The target was a serine acetyltransferase from Bacillales.

Target sequence: MLTELRQDLRAAKGSALSTILANRGFHALLFYRISRMLWKRKIPLIPLVLTRFIQVLYSIDIDYRARIEGGCIIVHGCGLVIGKGAVVGRNAKLYHGVTLGASHGSKGGFPMLGDNVMVGCGAKLLGKITVGSNVMIGANAVVVENIPNDCTAIGIPAKVIRNKDKSNSTRGKFPNPAVL

Starting minibinder sequence: SKEELIEILKKRKEEVKKFLKEAADKVQEYGGARDDPYPEDDIEYARAFFKVSVAWKVIDIFDKLIDELEQ

All structures and binding outcomes described here were computed, and none was measured.

With D41F made in the starting design, binding was predicted to be much poorer. The binder's Asp41, in its second helix, had only grazed the target's Arg67, yet the Phe variant could not be placed on the target with confidence. The loss of negative charge near an arginine may have mattered, but so slight a contact did not explain so large an effect. The starting design remained the parent.

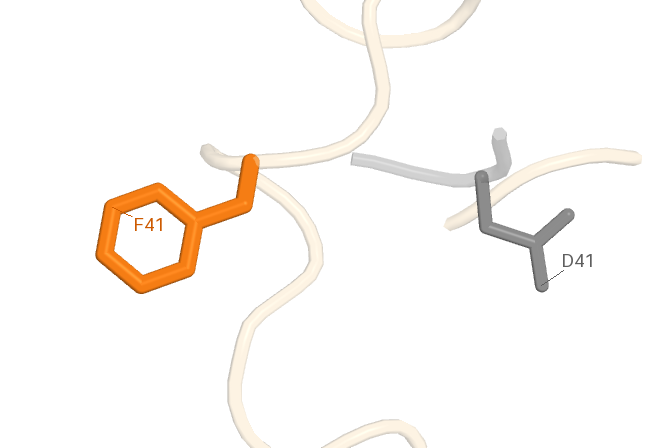
D41F laid onto the parent's pose, with the old side chain gray and the new one orange; target residues, blue in these close-ups, were too distant to be drawn here. Here and below, any dashes link polar atoms that lie close in one sampled model; the text goes by what most predictions agree on, which may be fewer bonds.

The next step modeled D35K, which appeared to impair binding. Asp35, in the loop between the binder's helices, had formed salt bridges with the target's Arg65 and Lys84 and a backbone hydrogen bond to its Trp39. Lys35 kept only a faint contact with Trp39. Reversing the charge probably turned attraction to this basic patch into repulsion, and the substitution was dropped.

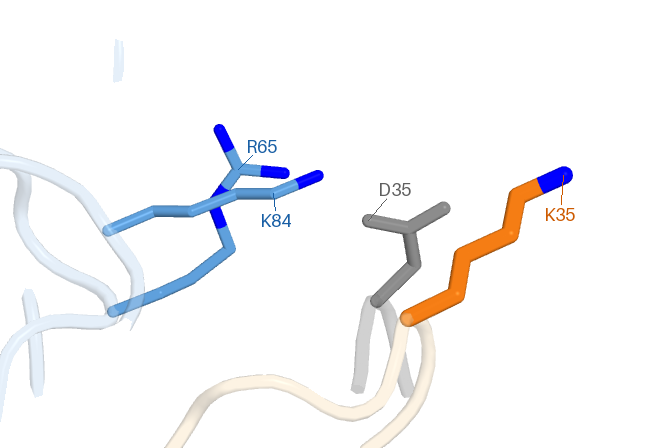
D35K with the target's Arg65 and Lys84.

When G31R was assessed, the binder was predicted to underperform the parent by a wide margin. Gly31, at the end of the binder's first helix, had made a backbone hydrogen bond to the target's Arg36. The Arg variant had no dependable binding geometry. Glycine lets a backbone approach another surface closely, so a long, positive side chain may have been both too bulky and wrongly charged. Gly31 stayed.

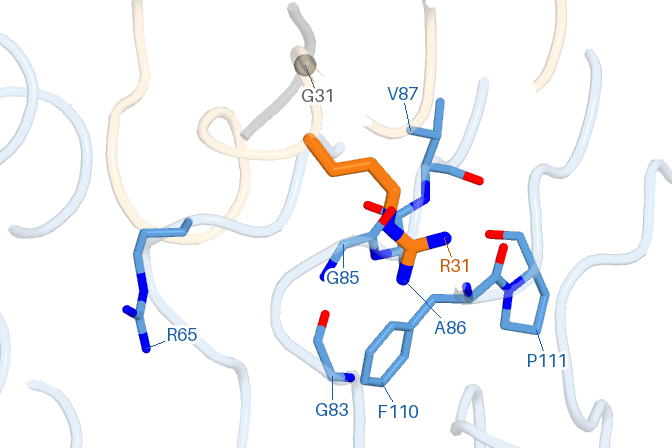
G31R laid onto the parent's pose, near target residues including Arg65, Gly85, Val87 and Phe110.

Against the parent, Y30R was computed to be far weaker. Tyr30, in the binder's first helix, had only brushed the target's Arg67, and with Arg in its place the complex became uncertain. An added positive charge near Arg67 could have been unfavorable, or the ring may have supported the binder's own fold. The contacts alone did not settle this, and Tyr30 was kept.

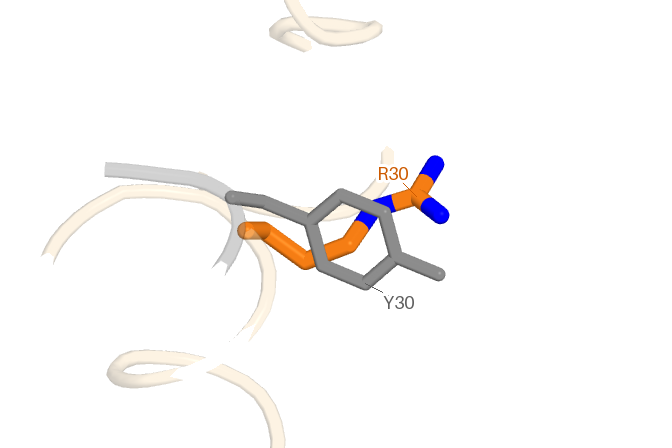
Y30R, with no target residue near enough to be drawn.

The R34M mutant was expected to bind much less avidly than the parent. The binder's loop residue Arg34 had made only marginal contact with the target's Trp39 and Arg65, and the Met variant found no reliable placement. Removing a positive charge beside a basic surface might have seemed harmless, and the contacts offered no clear reason for the result. The parent was unchanged.

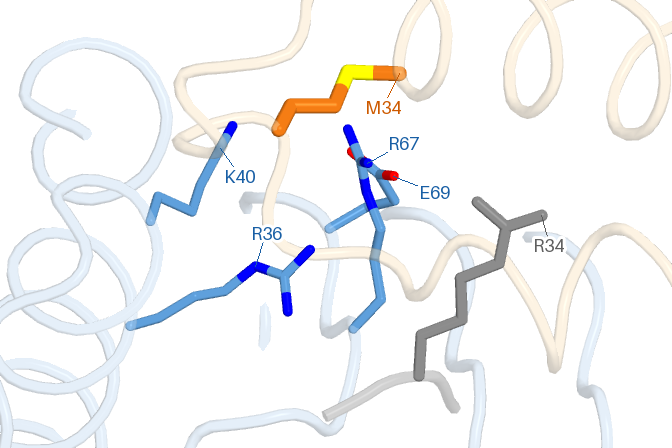
R34M laid onto the parent's pose, with the target's Arg36, Lys40, Arg67 and Glu69.

With D63W, binding was predicted to be better. Asp63, in the binder's second helix, had formed a salt bridge with Arg162 on a target strand, and Trp63 lay against that same arginine instead. A broad aromatic ring can cover an arginine's aliphatic stem and interact with its flat, charged tip, which may have been worth more than an exposed ion pair. This variant became the parent.

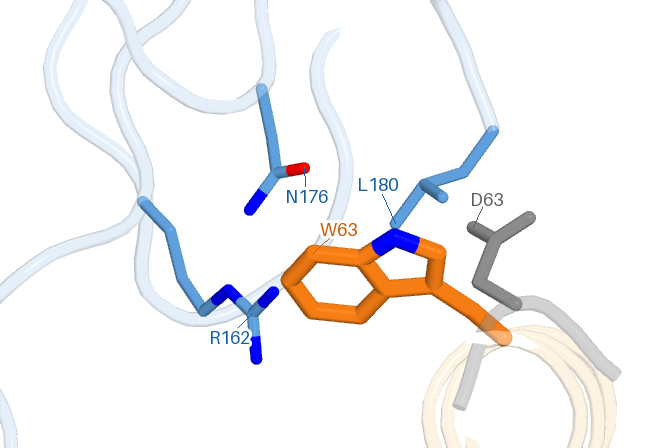
D63W with the target's Arg162, Asn176 and Leu180.

Y30I was modeled next and appeared to impair binding severely. In the new parent, the binder's Tyr30 had a backbone hydrogen bond to the target's Arg67, whereas Ile30 made no consistent contact. Backbone hydrogen bonds from the binder's Gly31 to Arg67 and from its Ala33 to the target's Lys84 also disappeared. Since both Arg and Ile fared badly here, the tyrosine probably helped shape the end of the helix and the adjoining loop. It was retained.

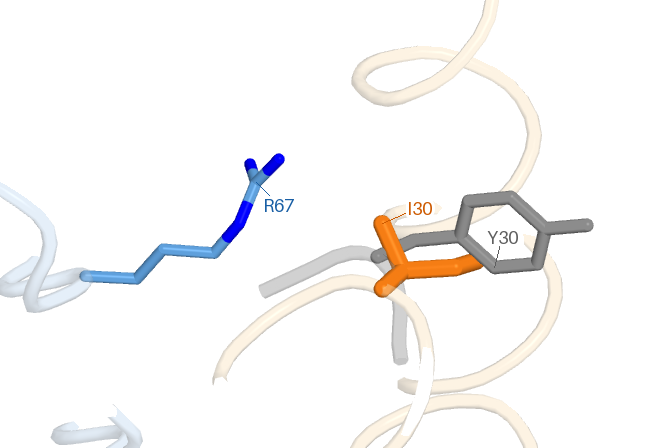
Y30I with the target's Arg67.

On assessment, G32E was predicted to fall far short of the parent. Gly32, in the binder's loop, had lightly touched the target's Arg65, Lys84 and Gly85. Although Glu looked complementary to those basic residues, the variant gave no trustworthy complex. The turn may have needed glycine's small size or its unusual backbone freedom more than another charge. The substitution was discarded.

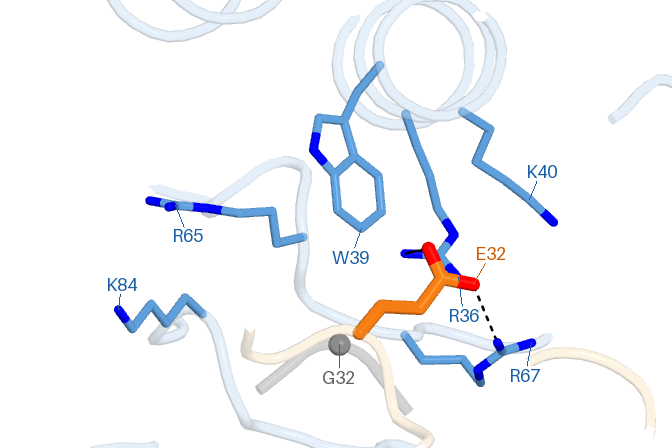
G32E with target residues including Arg36, Trp39, Arg65 and Lys84.

Compared with the parent, D25S+F49L was much weaker in the prediction. Asp25, in the binder's first helix, had formed a salt bridge with the target's Lys128, while Phe49, in the second, had rested on the target's Val87, Gly89 and Met112. The double variant could not be positioned confidently. Ser removed a charge and Leu reduced the nonpolar surface, but their effects could not be separated, and neither was kept.

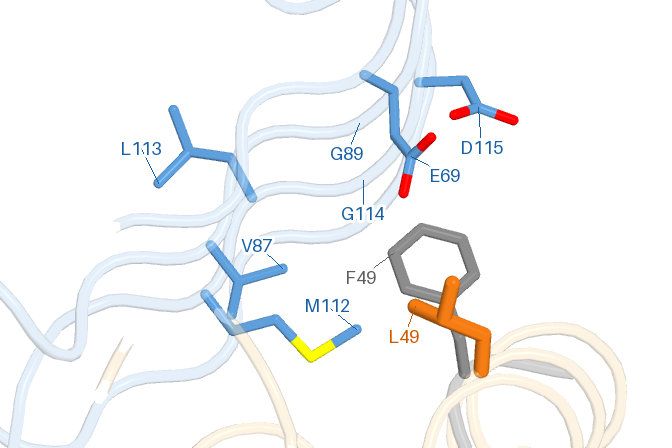
F49L laid onto the parent's pose, with target residues including Val87, Gly89 and Met112.

The Q28M mutant was expected to bind far less avidly than the parent. Gln28, in the binder's first helix, had lain against the target's Phe110 and hydrogen-bonded to its backbone. With Met, the binding mode was uncertain. Met is similar in length but lacks the amide, which suggested that this target loop needed a hydrogen-bonding partner as well as packing. Gln28 stayed.

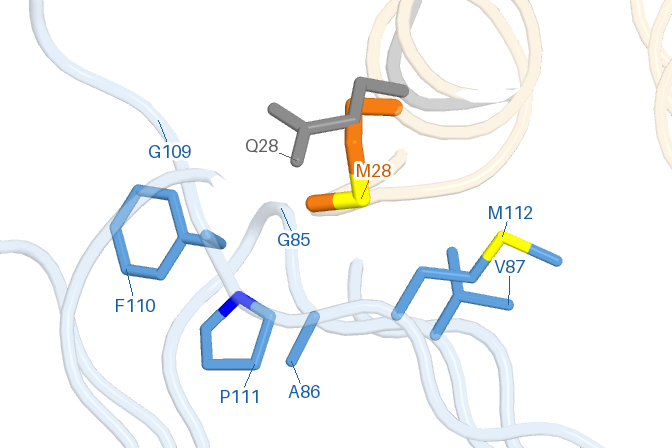
Q28M laid onto the parent's pose, with target residues including Gly85, Phe110, Pro111 and Met112.

With K17E+V27A, binding was predicted to improve. Both positions were in the binder's first helix, and residue 17 had no stable target contact as either Lys or Glu. Val27 had touched the target's Val87 and Met112, while Ala27 touched only Met112. The neighboring Gln28 gained hydrogen bonds to the target backbone at Gly85 and Pro111 and traded its packing against Phe110 for Met112, while the binder's Gly31 lost its bond to the target's Arg67.

The smaller Ala may have let Gln28 settle more deeply, and Glu17 may have helped through overall charge, but neither substitution was tested alone. Both were carried forward in the new parent.

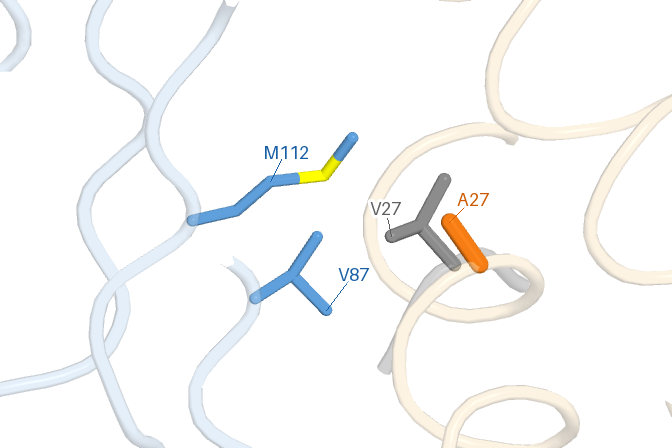
V27A with the target's Val87 and Met112.

Modeling D42V+W63F indicated a large loss of binding. In the binder's second helix, Asp42 had formed salt bridges with the target's Lys40 and Arg67, and Trp63 by then covered the target's Pro148, Cys151 and Arg162. No credible arrangement emerged for the variant. Val could not pair with the basic residues and Phe offered a smaller ring, so either or both may have been responsible. The pair was rejected.

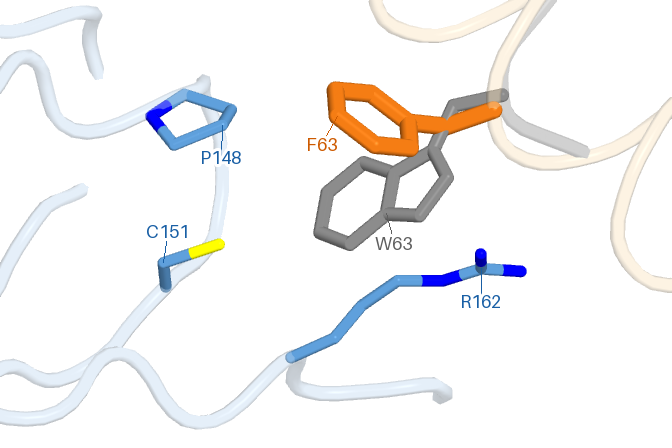
W63F laid onto the parent's pose, with the target's Pro148, Cys151 and Arg162.

When Q28R+Y45K was assessed, the binder was predicted to underperform the parent badly. Its Gln28 had hydrogen-bonded to the target backbone at Gly85, Phe110 and Pro111. Tyr45, in its second helix, had lain against the target's Arg67, Glu69 and Val87 and hydrogen-bonded to Glu69. The variant could not be placed reliably. Lys might have paired with Glu69, but the two flexible cations probably matched neither the amide's fit nor the ring's surface. Their separate costs were unknown, and the parent stood.

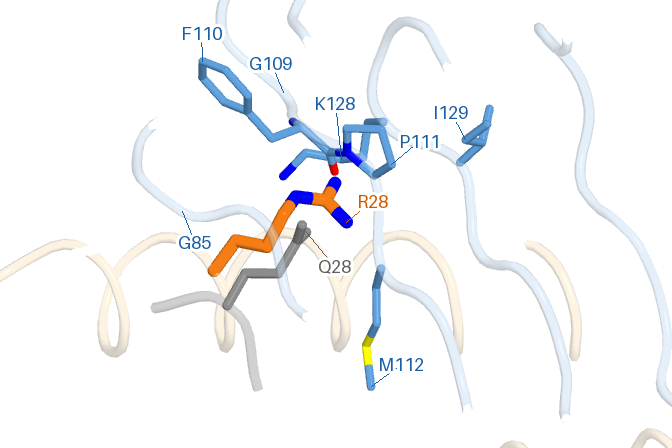
Q28R laid onto the parent's pose, with target residues including Gly85, Phe110, Pro111 and Lys128.

Relative to the parent, Q28N+W63D was computed to be far weaker. The binder shifted on the target, and neither Asn28 nor Asp63 held a lasting contact, so the backbone hydrogen bonds of Gln28 and the packing of Trp63 were gone. The binder's Trp56 also lost touch with the target's Val131. Asn may have been too short to reach the target loops, but Asp63 had already proved less favorable than Trp, so the loss could not be assigned to Asn alone. Neither was adopted.

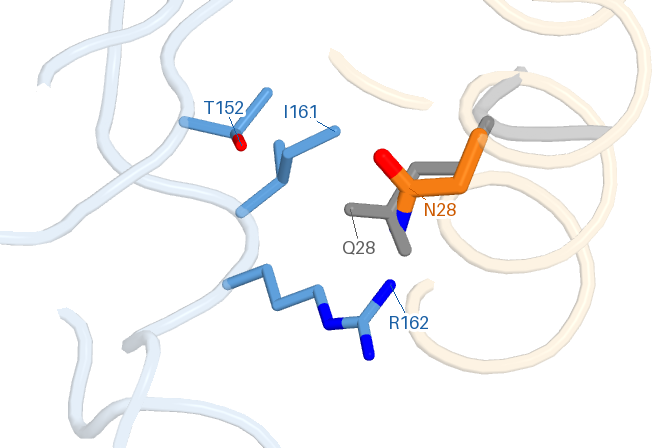
Q28N, with the old binder laid onto the new pose and the target's Thr152, Ile161 and Arg162 drawn.

The A24L+D35E mutant was expected to bind much less avidly than the parent. Ala24, in the binder's first helix, had just reached the target's Met112 and Thr130, and Asp35 had bridged to the target's Arg65 and Lys84. The modeled complex became unreliable. Leu may have crowded a close approach, or the longer Glu may have misplaced an otherwise suitable charge. The step did not distinguish these possibilities, and both were dropped.

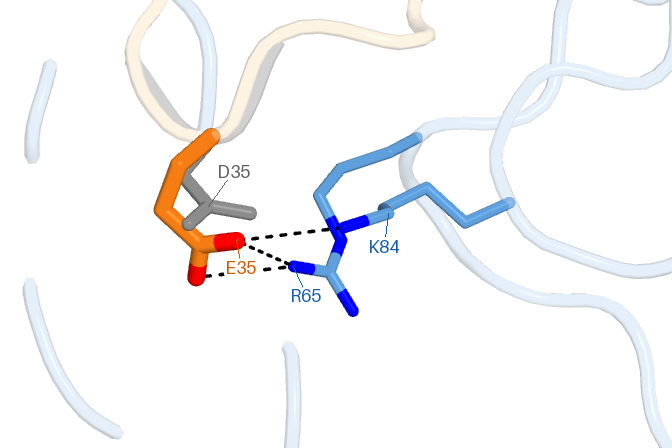
D35E with the target's Arg65 and Lys84.

With G32R+P37Y, both in the binder's loop, binding was likely to be much poorer according to the prediction. Gly32 had skimmed the target's Arg36, Trp39, Arg65, Lys84 and Gly85, while Arg32 only grazed Gly85, Gly108 and Gly109. Pro37 had rested on the target's Trp39, Lys40 and Lys42. Tyr37 kept the first two contacts and made a backbone hydrogen bond to Lys42.

Elsewhere, the binder's Gln28 gained packing against the target's Lys128, and its Ala33 against Arg65 and Lys84. However, Gln28 lost its hydrogen bonds to the target's Gly85 and Pro111, and the binder's Gly31 lost its bond to Arg36. Replacing a glycine and a proline together probably reshaped the loop, and the new contacts did not appear to compensate. The parent was retained.

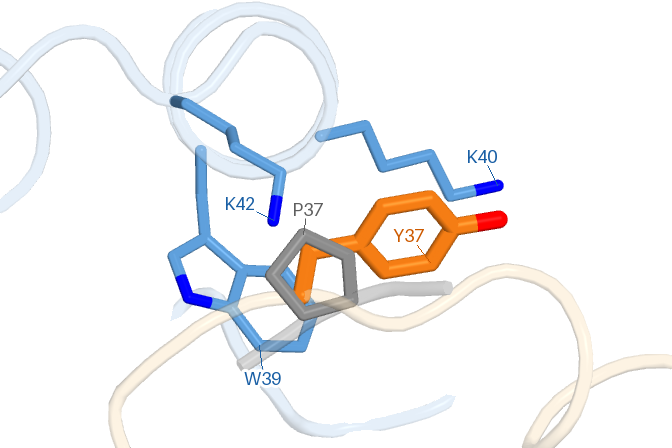
P37Y with the target's Trp39, Lys40 and Lys42.

D25I, when modeled, appeared to impair binding. The salt bridge between the binder's Asp25 and the target's Lys128 gave way to a glancing contact from Ile. This single substitution suggested that the charge pair was useful and that a nonpolar side chain could not replace it. Asp25 was kept.

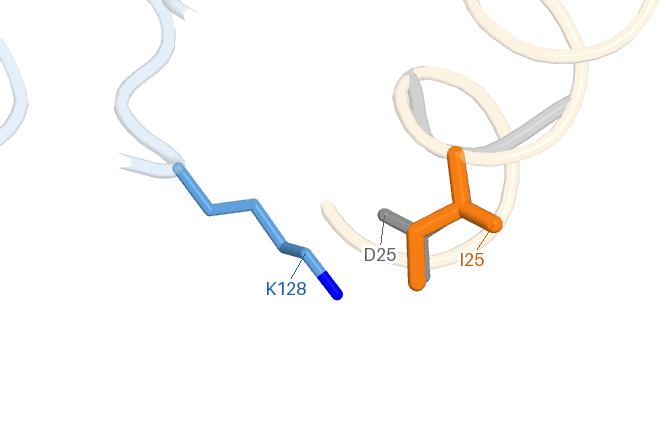
D25I with the target's Lys128.

On assessment, L20F was predicted to perform far below the parent. Both Leu20 and Phe20, in the binder's first helix, sat against the target's Thr130, but the losses lay elsewhere. The binder's Gln28 lost its hydrogen bond to the target's Pro111, Tyr45 its bond to Glu69, and Phe49 its contact with Val87. The larger ring may have nudged both helices out of register, and it was not kept.

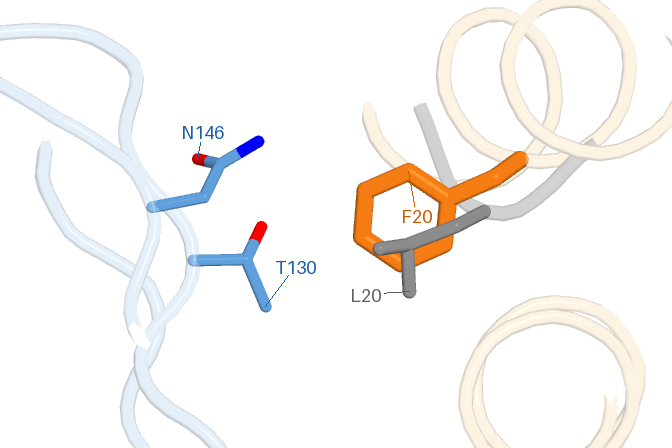
L20F with the target's Thr130 and Asn146.

The best design overall carried K17E+V27A+D63W. It was predicted to bind far better than the starting design, and its interface was modeled with confidence.

Final minibinder sequence: SKEELIEILKKRKEEVEKFLKEAADKAQEYGGARDDPYPEDDIEYARAFFKVSVAWKVIDIFWKLIDELEQ

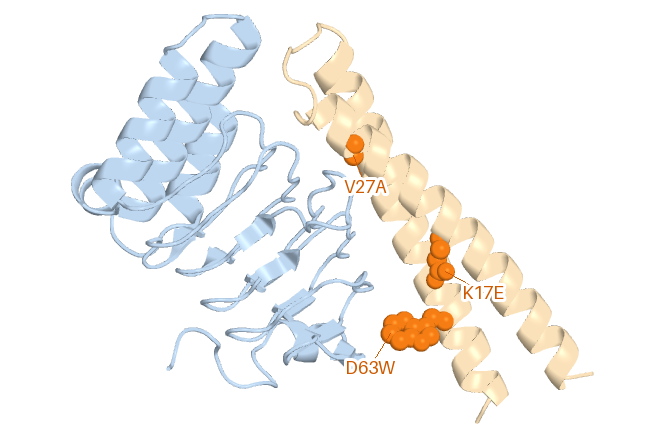
The whole final complex, with the target pale blue, the binder pale orange and the side chains that differ from the start shown as orange spheres.

Taken together, the predictions favored acidic binder residues opposite the target's basic ones: Asp25 at Lys128, Asp35 at Arg65 and Lys84, Asp42 at Lys40 and Arg67, and Asp67 at Arg162. Single substitutions supported the first two, while the others rested mainly on modeled contacts. Position 63 was the exception, where Trp against the target's Pro148, Cys151 and Arg162 was preferred to Asp.

The binder's second helix supplied the broad packing surface, with Tyr45 at the target's Arg67, Glu69 and Val87, Phe49 and Val52 at Met112, and Trp56 across Thr130 to Gly132 and Asn146 to Asn149. On the first helix, the predictions favored Gln28 for its hydrogen bonds to the target backbone, Tyr30, and Leu over Phe at position 20. Ala27 and Glu17 were favored as a pair.

The predictions disfavored larger side chains at the binder's Gly31 and Gly32, a positive charge at position 35, and a nonpolar residue at position 25. They also argued for leaving the connecting loop and its flanks intact, since even the lightly contacting Arg34 and Asp41 did not tolerate the substitutions tried.